A nanobody against the translation initiation inhibitor YciH

The nanobody started out covering a largely hydrophobic helix face, the loop and strand that follow it, and the nearby N-terminus of its target, the stress response translation initiation inhibitor YciH from Opitutae. Every structure and effect described here was predicted, and none was measured.

Target sequence: MGRVEIRREKAGRGGKTVTTLQAFATHLPQSQLERLCYDLKKHCACGGTRKERTIELQGDVRERAFAFLLQRGFAPVRSGG

Starting nanobody: QVQLQESGGGLVQPGGSLRLSCAASGRTISTLNVSWFRQAPGKEREFVAVAYRGGGPPFYADSVQGRFTVSRDDAKNTVYLQMNSLKPEDTAVYYCAIAELLSRGSALVYWGQGTQVTVSS

Co-folded model of the target and the binder:
Amino acid sequence: MGRVEIRREKAGRGGKTVTTLQAFATHLPQSQLERLCYDLKKHCACGGTRKERTIELQGDVRERAFAFLLQRGFAPVRSGG
Amino acid sequence: QVQLQESGGGLVQPGGSLRLSCAASGRTISTLNVSWFRQAPGKEREFVAVAYRGGGPPFYADSVQGRFTVSRDDAKNTVYLQMNSLKPEDTAVYYCAIAELLSRGSALVYWGQGTQVTVSS
């Protein structure tokens, strides 16, 4: 599954807090990232969007995303903290 | 209720080796991915390695790739981290972890108590 970077961002999004997942391993196809985004939104009970190889989730859901990614066999790394 | 117990830490010289164990109780881990993390003083806990359920190639952080090897012995309900060519930068408390997705958007991460690894002359 590979590395994924988890960040909290608060500026530049109308002041709203988002959780950003980025730096996914290059071997993951876009279709898998699309499915992952769908599953994360369901698991975290939040809105979100995928743009290319970045997933943004509404709110500070870093803990939920971390546990989900860890369970799925990703290597989650917290950044910016 | 799963409990994770790390062991095998200690003091070692640079270039040395250690083998850490993560023994699980209360639950069979053969169907679970088991990950290693570490935390140096004043730093955030960081990913080290993951042993995938069912086998297959493990995944490692760039900083340990080629020096550390994770393995599992499902019969003993245990995961190992073989650490070779140790550097002072590897000094940290090492934790193993598993995650469980609960229904309706809940998840739990179970951590062990940690085992100290110190690499110094």
């Amino acid at each position: 599954m590979g590395r994924v970077e988890i960040r909290r961002e608060k500026a530049g999004r109308g002041g709203k807090t988002v959780t950003t997942l980025q730096a996914f391993a290059t071997h993951l196809p876009q279709s898998q990232l699309e499915r992952l985004c769908y599953d994360l939104k369901k698991h975290c009970a939040c809105g979100g969007t995928r743009k290319e190889r970045t997933i943004e989730l509404q709110g500070d859901v870093r803990e939920r995303a971390f546990a989900f990614l860890l369970q799925r066999g990703f290597a989650p790394v917290r950044s910016g903290g | 209720q799963v409990q994770l117990q790390e062991s095998g830490g200690g003091l070692v010289q640079p270039g040395g080796s250690l083998r850490l164990s993560c023994a699980a109780s209360g639950r069979t881990i053969s169907t679970l991915n088991v990950s290693w993390f570490r935390q140096a003083p004043g730093k955030e806990r960081e990913f080290v390695a993951v042993a995938y359920r069912g086998g297959g190639p493990p995944f490692y952080a760039d900083s340990v790739q080629g020096r550390f090897t994770v393995s599992r012995d499902d019969a003993k309900n245990t995961v190992y981290l073989q650490m070779n060519s140790l550097k002072p930068e590897d000094t940290a408390v090492y934790y193993c972890a598993i995650a469980e997705l609960l229904s309706r958007g809940s998840a739990l991460v179970y951590w062990g108590q940690g085992t100290q690894v110190t690499v110094s002359s």

Numbering runs sequentially along each chain and follows no antibody convention. At the outset, the binder's framework residues F37 and W111 and its CDR3 residues A99, L101, A107 and V109 lay along the target helix from F66 to Q71. Binder N33 and Y52 hydrogen-bonded to the target backbone, while binder F47 and F59 met target A75. Each mutant was built on the running best, initially this design, and compared with it. All mutations were in the binder.

1. For I98L with R104P, the predicted result was a large loss of binding. The mutant could not be placed on the target with any confidence. Neither CDR3 residue had made a steady contact, so the interface offered no direct explanation, although proline can restrict the shapes a loop adopts.

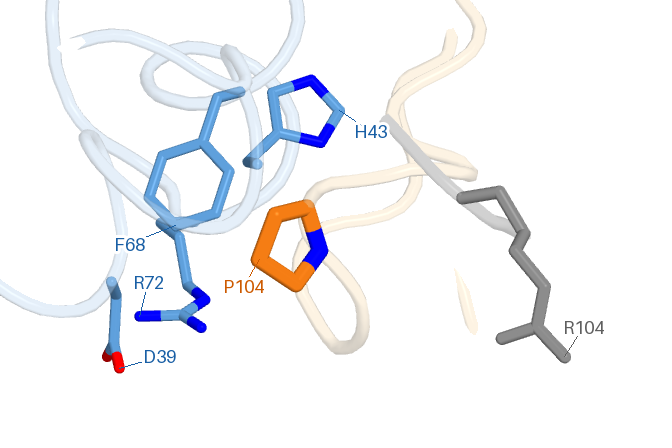
Close-up of R104P with target D39, H43, F68 and R72, showing the old side chain in gray, the new one in orange and target residues in blue. These views use one predicted model apiece and draw its polar contacts as dashes; a bond that most other predictions lack is treated as absent in the text.

2. Modelling S35R with Y52F suggested much poorer binding, and no reliable complex emerged. S35 in CDR1 had only grazed target L70, where a long, charged arginine may not fit. Y52 in CDR2 had rested against target G73 and hydrogen-bonded to its backbone, and phenylalanine lacks the hydroxyl. Either change could have been responsible.

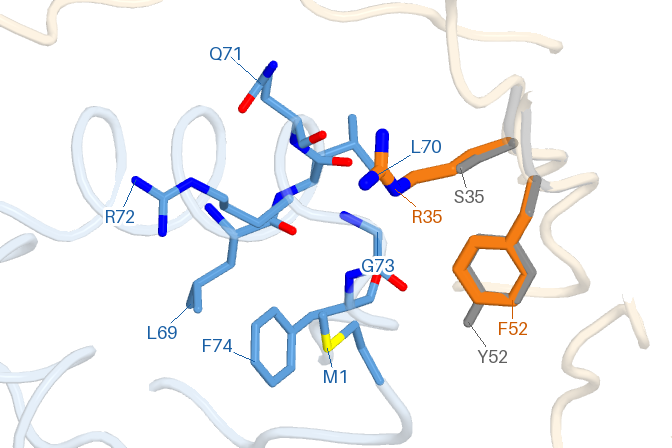
Close-up of Y52F and S35R near target L70, Q71 and G73.

3. Binding with L101V and G105P was predicted to worsen sharply, leaving the pose uncertain. In CDR3, L101 had lain against target F68 and Q71, and G105 had brushed target H43. Valine has a shorter reach than leucine and proline removes glycine's flexibility, but their effects could not be separated.

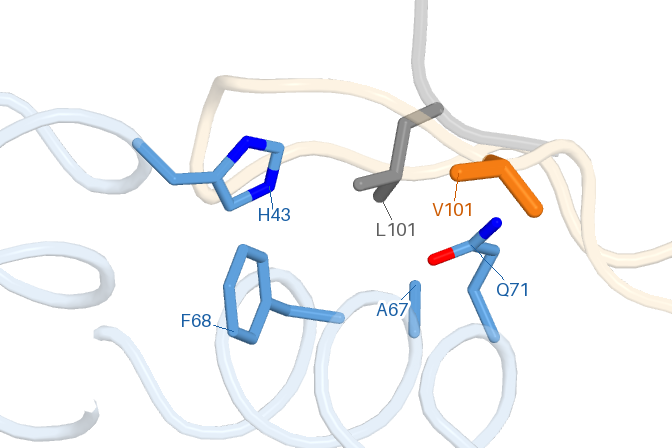
Close-up of L101V with target H43, A67, F68 and Q71.

4. The modelled interaction of the A107S, L108K mutant was far weaker than that of the running best, with no dependable pose. A107 had sat against target A67, while its CDR3 neighbour L108 had no steady partner. Both changes added polarity, but these sparse contacts did not account for so large a loss.

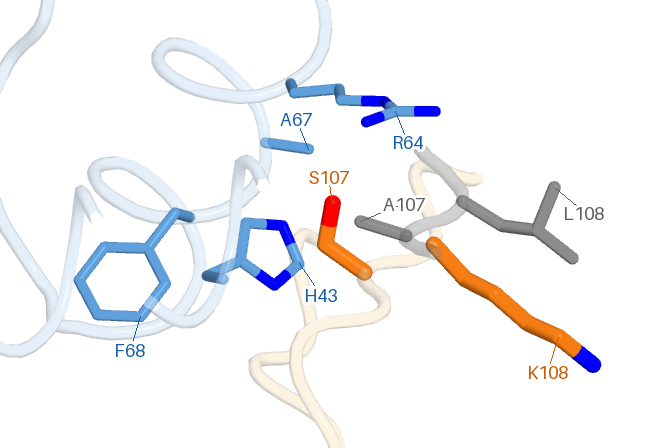
Close-up of A107S and L108K near target H43, R64, A67 and F68.

5. Following N33D and S106F, the complex showed severely impaired predicted binding and no settled arrangement. N33 in CDR1 had hydrogen-bonded to the backbone of target Q71, and aspartate cannot donate such a bond to a carbonyl. That was one plausible cause, and the bulky ring replacing S106, which had skimmed target H43, was another.

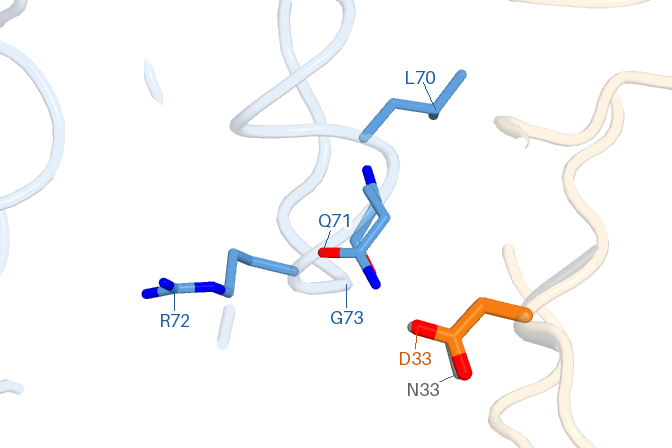
Close-up of N33D with target L70, Q71, R72 and G73.

6. The prediction for Y52R with I98L was a gain in binding. R52 kept a hydrogen bond to the backbone of target G73, added one to the backbone of M1 and lay against that residue. L98 made slight contact with target L70, and binder N33 settled against G73. Arginine's long reach and multiple donors probably suited these loops, though its effect was not isolated. This mutant became the running best.

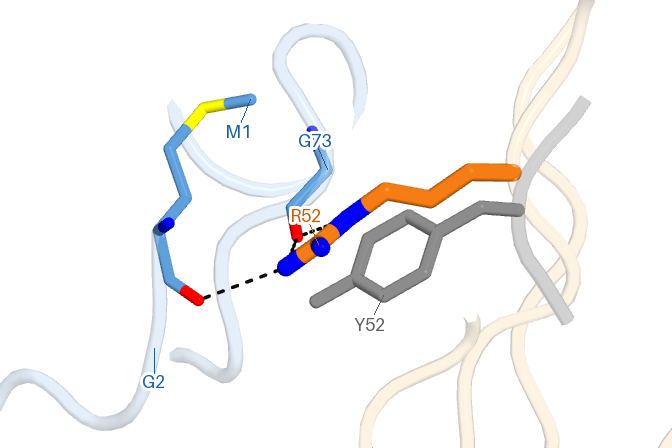
Close-up of Y52R with target M1, G2 and G73.

7. Modelling L101R with V109L pointed to much poorer binding, without a credible pose. L101 had covered target F68 and Q71, and V109, also in CDR3, had nestled against F66, A67 and L70. Adding charge at the first site or bulk at the second may have spoiled the fit along the helix.

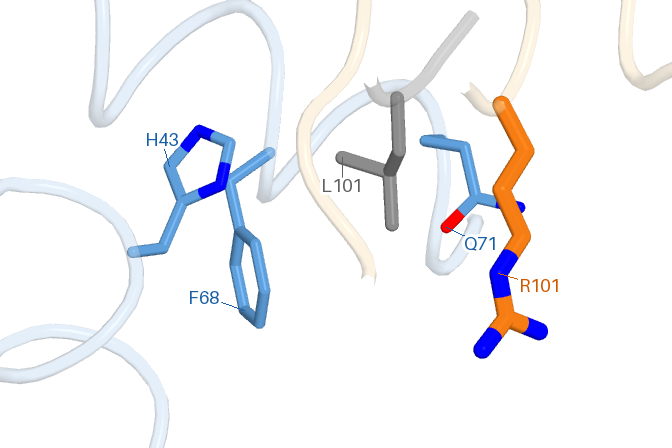
Close-up of L101R with target H43, F68 and Q71.

8. Predicted binding with F59K and G105L fell steeply, and the binder's placement became unreliable. The F59 ring in CDR2 had covered target G2 and A75, small residues that offer a lysine no counter-charge. G105 had lightly touched target H43 and C44, where leucine may also have been too large.

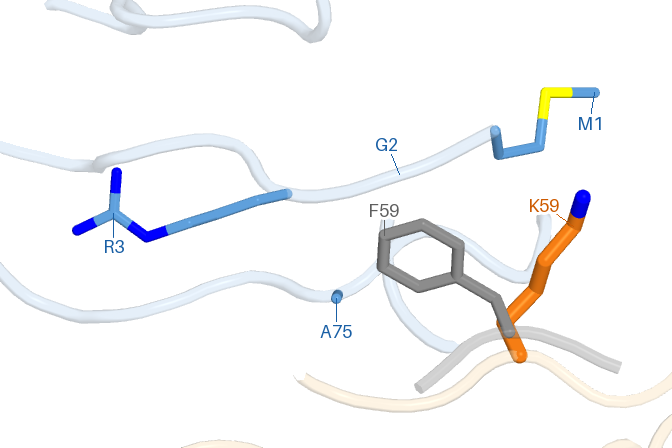
Close-up of F59K with target M1, G2, R3 and A75.

9. The I29S mutant kept about the same predicted binding strength as the running best. Neither isoleucine nor serine at this CDR1 position engaged the target steadily, which probably explained the tolerance. The mutation was not retained.

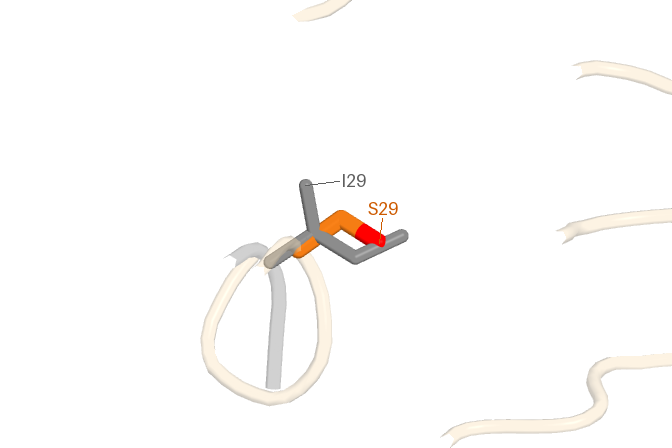
Close-up of I29S, with no target residue near enough to be drawn.

10. Following L98V, computed binding was essentially unchanged. Valine, like leucine, just grazed target L70, so the exact shape of this aliphatic side chain seemed to matter little here. The running best kept L98.

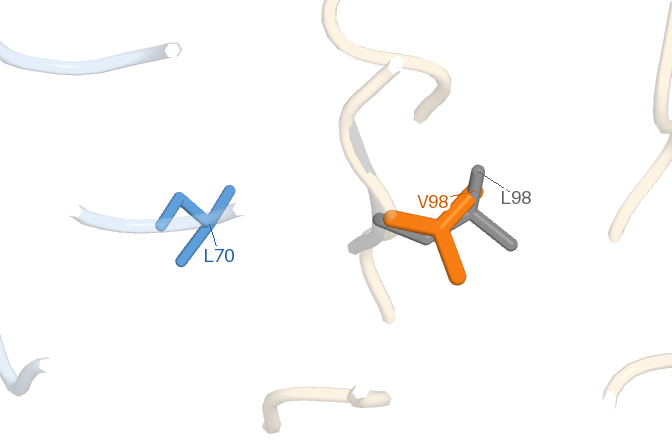
Close-up of L98V with target L70.

11. For R104P with A107S, the forecast was a gain in binding. Where R104 had no steady contact, P104 brushed target K42, H43 and A45. S107 kept a light touch on A67 and added one on R64, and binder G105 gained a backbone-to-backbone hydrogen bond with H43. Proline may have helped position the loop, but only in a suitable context, since both mutations had appeared in poorly performing mutants of the starting design. The pair joined the running best.

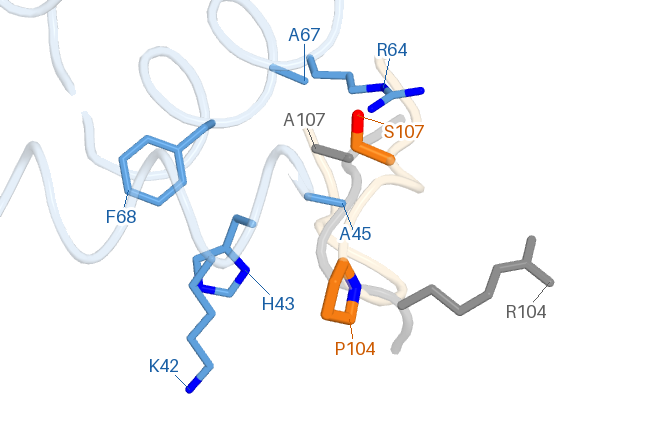
Close-up of A107S and R104P with target K42, H43, A45, R64, A67 and F68.

12. Modelling A99S with G105V indicated much poorer binding, and no trustworthy complex formed. A99 had fitted against target A67, L70 and Q71, a mostly nonpolar spot that may disfavor a hydroxyl. A branched valine could equally have disturbed the backbone bond between G105 and target H43.

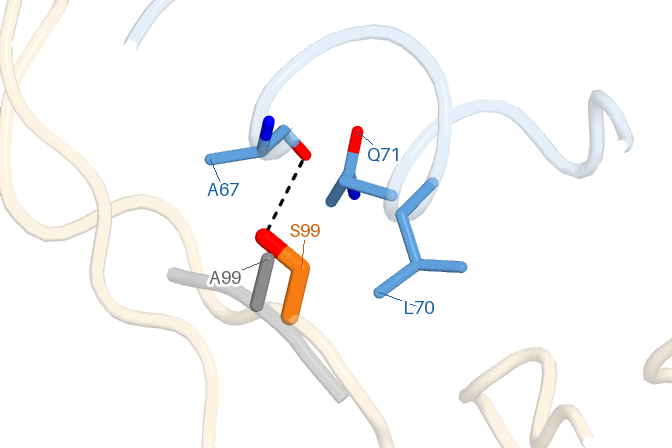
Close-up of A99S with target A67, L70 and Q71.

13. Binding with S35K alone was predicted to worsen greatly, and the pose became indeterminate. Serine had made only marginal contact with target L70. Together with the earlier arginine mutant, this suggested that a long, positive side chain was poorly accommodated beside that hydrophobic residue.

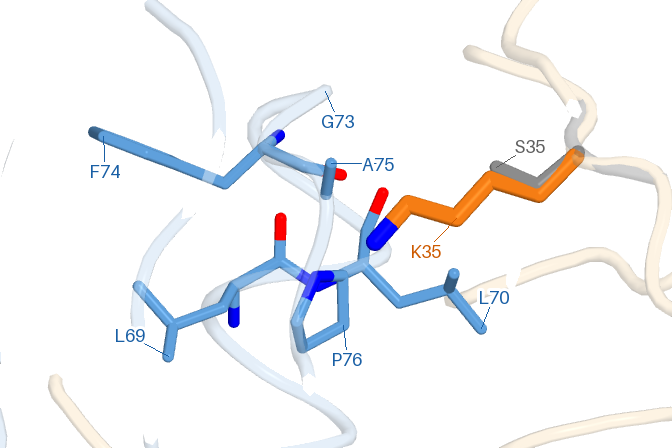
Close-up of S35K near target L70, G73, F74 and A75.

14. The computed interaction of the G105T mutant lost strength against the running best. The backbone hydrogen bond to target H43 disappeared, and threonine merely skimmed R64. This single mutation supported the inference that the loop needed glycine's small size or backbone freedom, consistent with the proline, leucine and valine mutants.

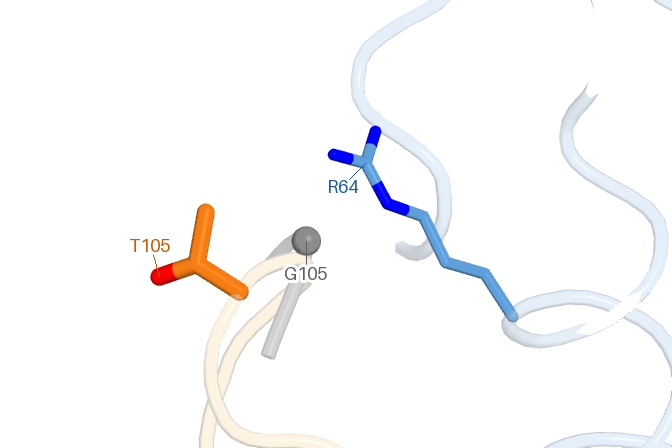
Close-up of G105T with target R64.

15. Following L101T and S103Q, the complex showed impaired predicted binding. L101 had lain against target H43, F68 and Q71. Threonine kept H43 and hydrogen-bonded to Q71 but lost F68, while Q103 gave up serine's faint contact with H43. The new polar bond may not have repaid the lost hydrophobic packing, although either mutation could have contributed.

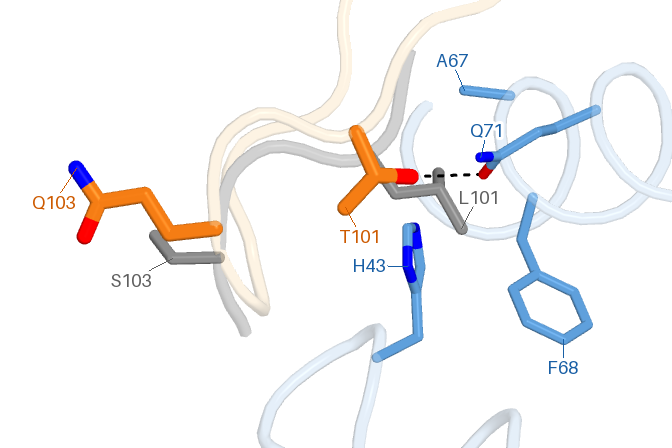
Close-up of L101T and S103Q with target H43, A67, F68 and Q71.

16. For R52L with S106P, the predicted result was a heavy loss of binding, with no convincing pose. A leucine side chain cannot reproduce the hydrogen bonds from R52 to the backbone of target M1 and G73. Proline at 106, where serine had brushed target H43, may also have distorted CDR3.

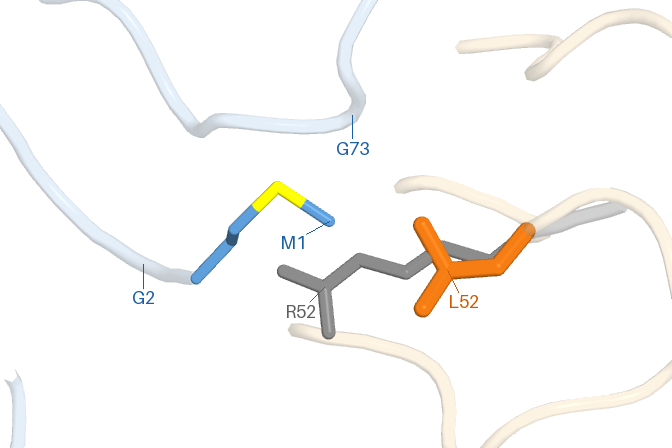
Close-up of R52L with target M1, G2 and G73.

17. Modelling R52Q with G105E suggested much poorer binding. The shorter glutamine lost the hydrogen bonds to target M1 and G73 and only grazed G73. E105 lost the backbone bond to target H43 and barely reached R64. Binder L101 gained contact with A67, P104 pressed against H43 and S107 hydrogen-bonded to H43, but these gains apparently did not compensate.

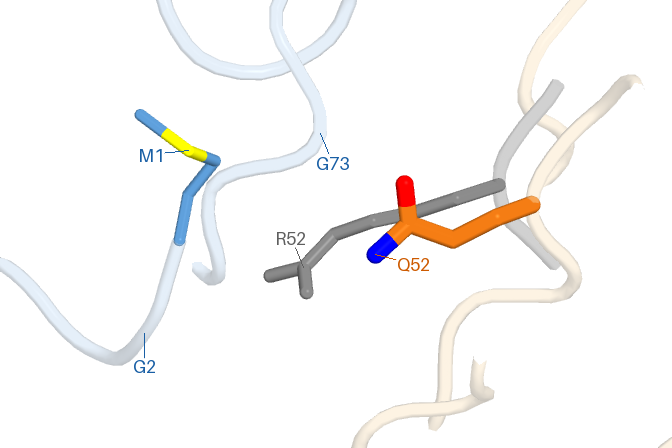
Close-up of R52Q with target M1, G2 and G73.

18. Predicted binding with R53S held roughly level. Unlike its CDR2 neighbour R52, this arginine had no steady target contact, and neither did serine. Binder L101 picked up contact with target A67 to no evident benefit, and the running best kept R53.

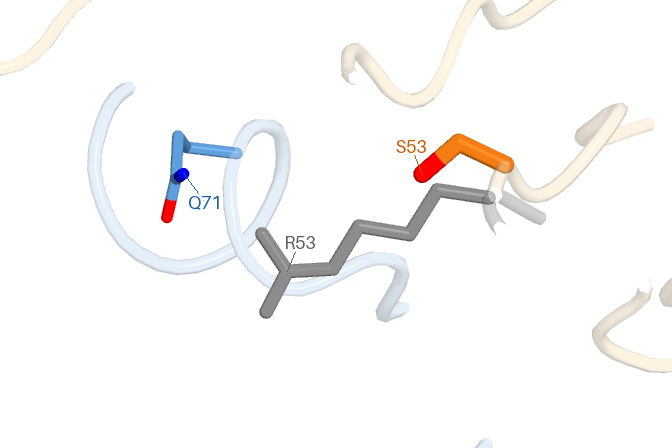
Close-up of R53S with target Q71.

19. The modelled interaction of the L108K mutant gained strength over the running best. Neither leucine nor lysine touched the target steadily, so contacts did not explain the gain. Any effect on the loop presumably depended on context, given the loss when L108K accompanied A107S in the starting design. This mutant became the running best.

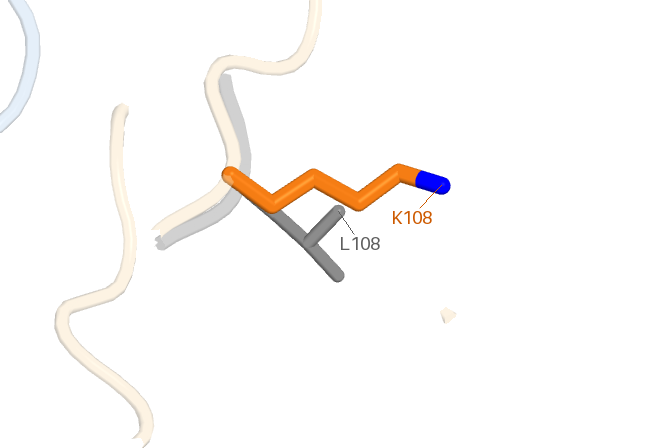
Close-up of L108K, with no target residue near enough to be drawn.

The best design overall carried Y52R, I98L, R104P, A107S and L108K. It was predicted to bind far better than the starting nanobody, with a confidently modelled interface.

Final nanobody: QVQLQESGGGLVQPGGSLRLSCAASGRTISTLNVSWFRQAPGKEREFVAVARRGGGPPFYADSVQGRFTVSRDDAKNTVYLQMNSLKPEDTAVYYCALAELLSPGSSKVYWGQGTQVTVSS

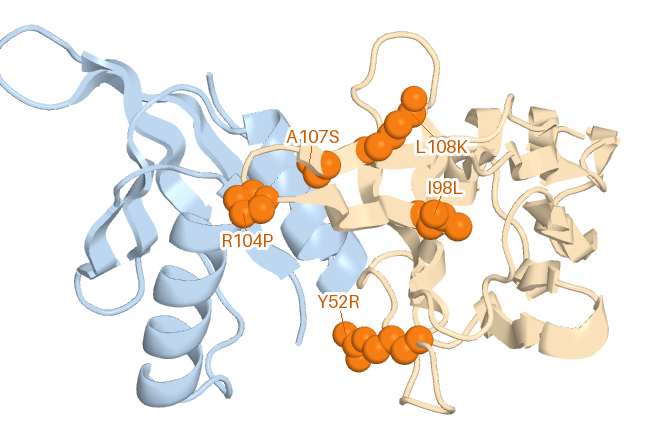
The whole final complex, with the target in pale blue, the binder in pale orange and side chains that differ from the start as orange spheres.

The predictions favored nonpolar cover for the target helix from F66 to Q71, supplied by binder F37, A99, L101, V109 and W111, with aromatic F47 and F59 over target A75. Around this core they favored hydrogen bonds to the target backbone: asparagine at binder position 33 for Q71, arginine at 52 for M1 and G73, and glycine at 105, whose own backbone bonded to H43. P104, S107 and K108 were favored once R52 and L98 were in place, so a mutation that fared badly in one background could still be useful in another.

The clearest things to avoid, each tested singly, were lysine at binder position 35 and threonine at 105, and every other replacement of that glycine also came with weaker predicted binding. Paired mutations argued more tentatively against losing hydrogen-bond donors at 33 or 52, shortening L101, or adding polarity at 59, 99 or 101. Serine at 29 or 53 and valine at 98 made little predicted difference.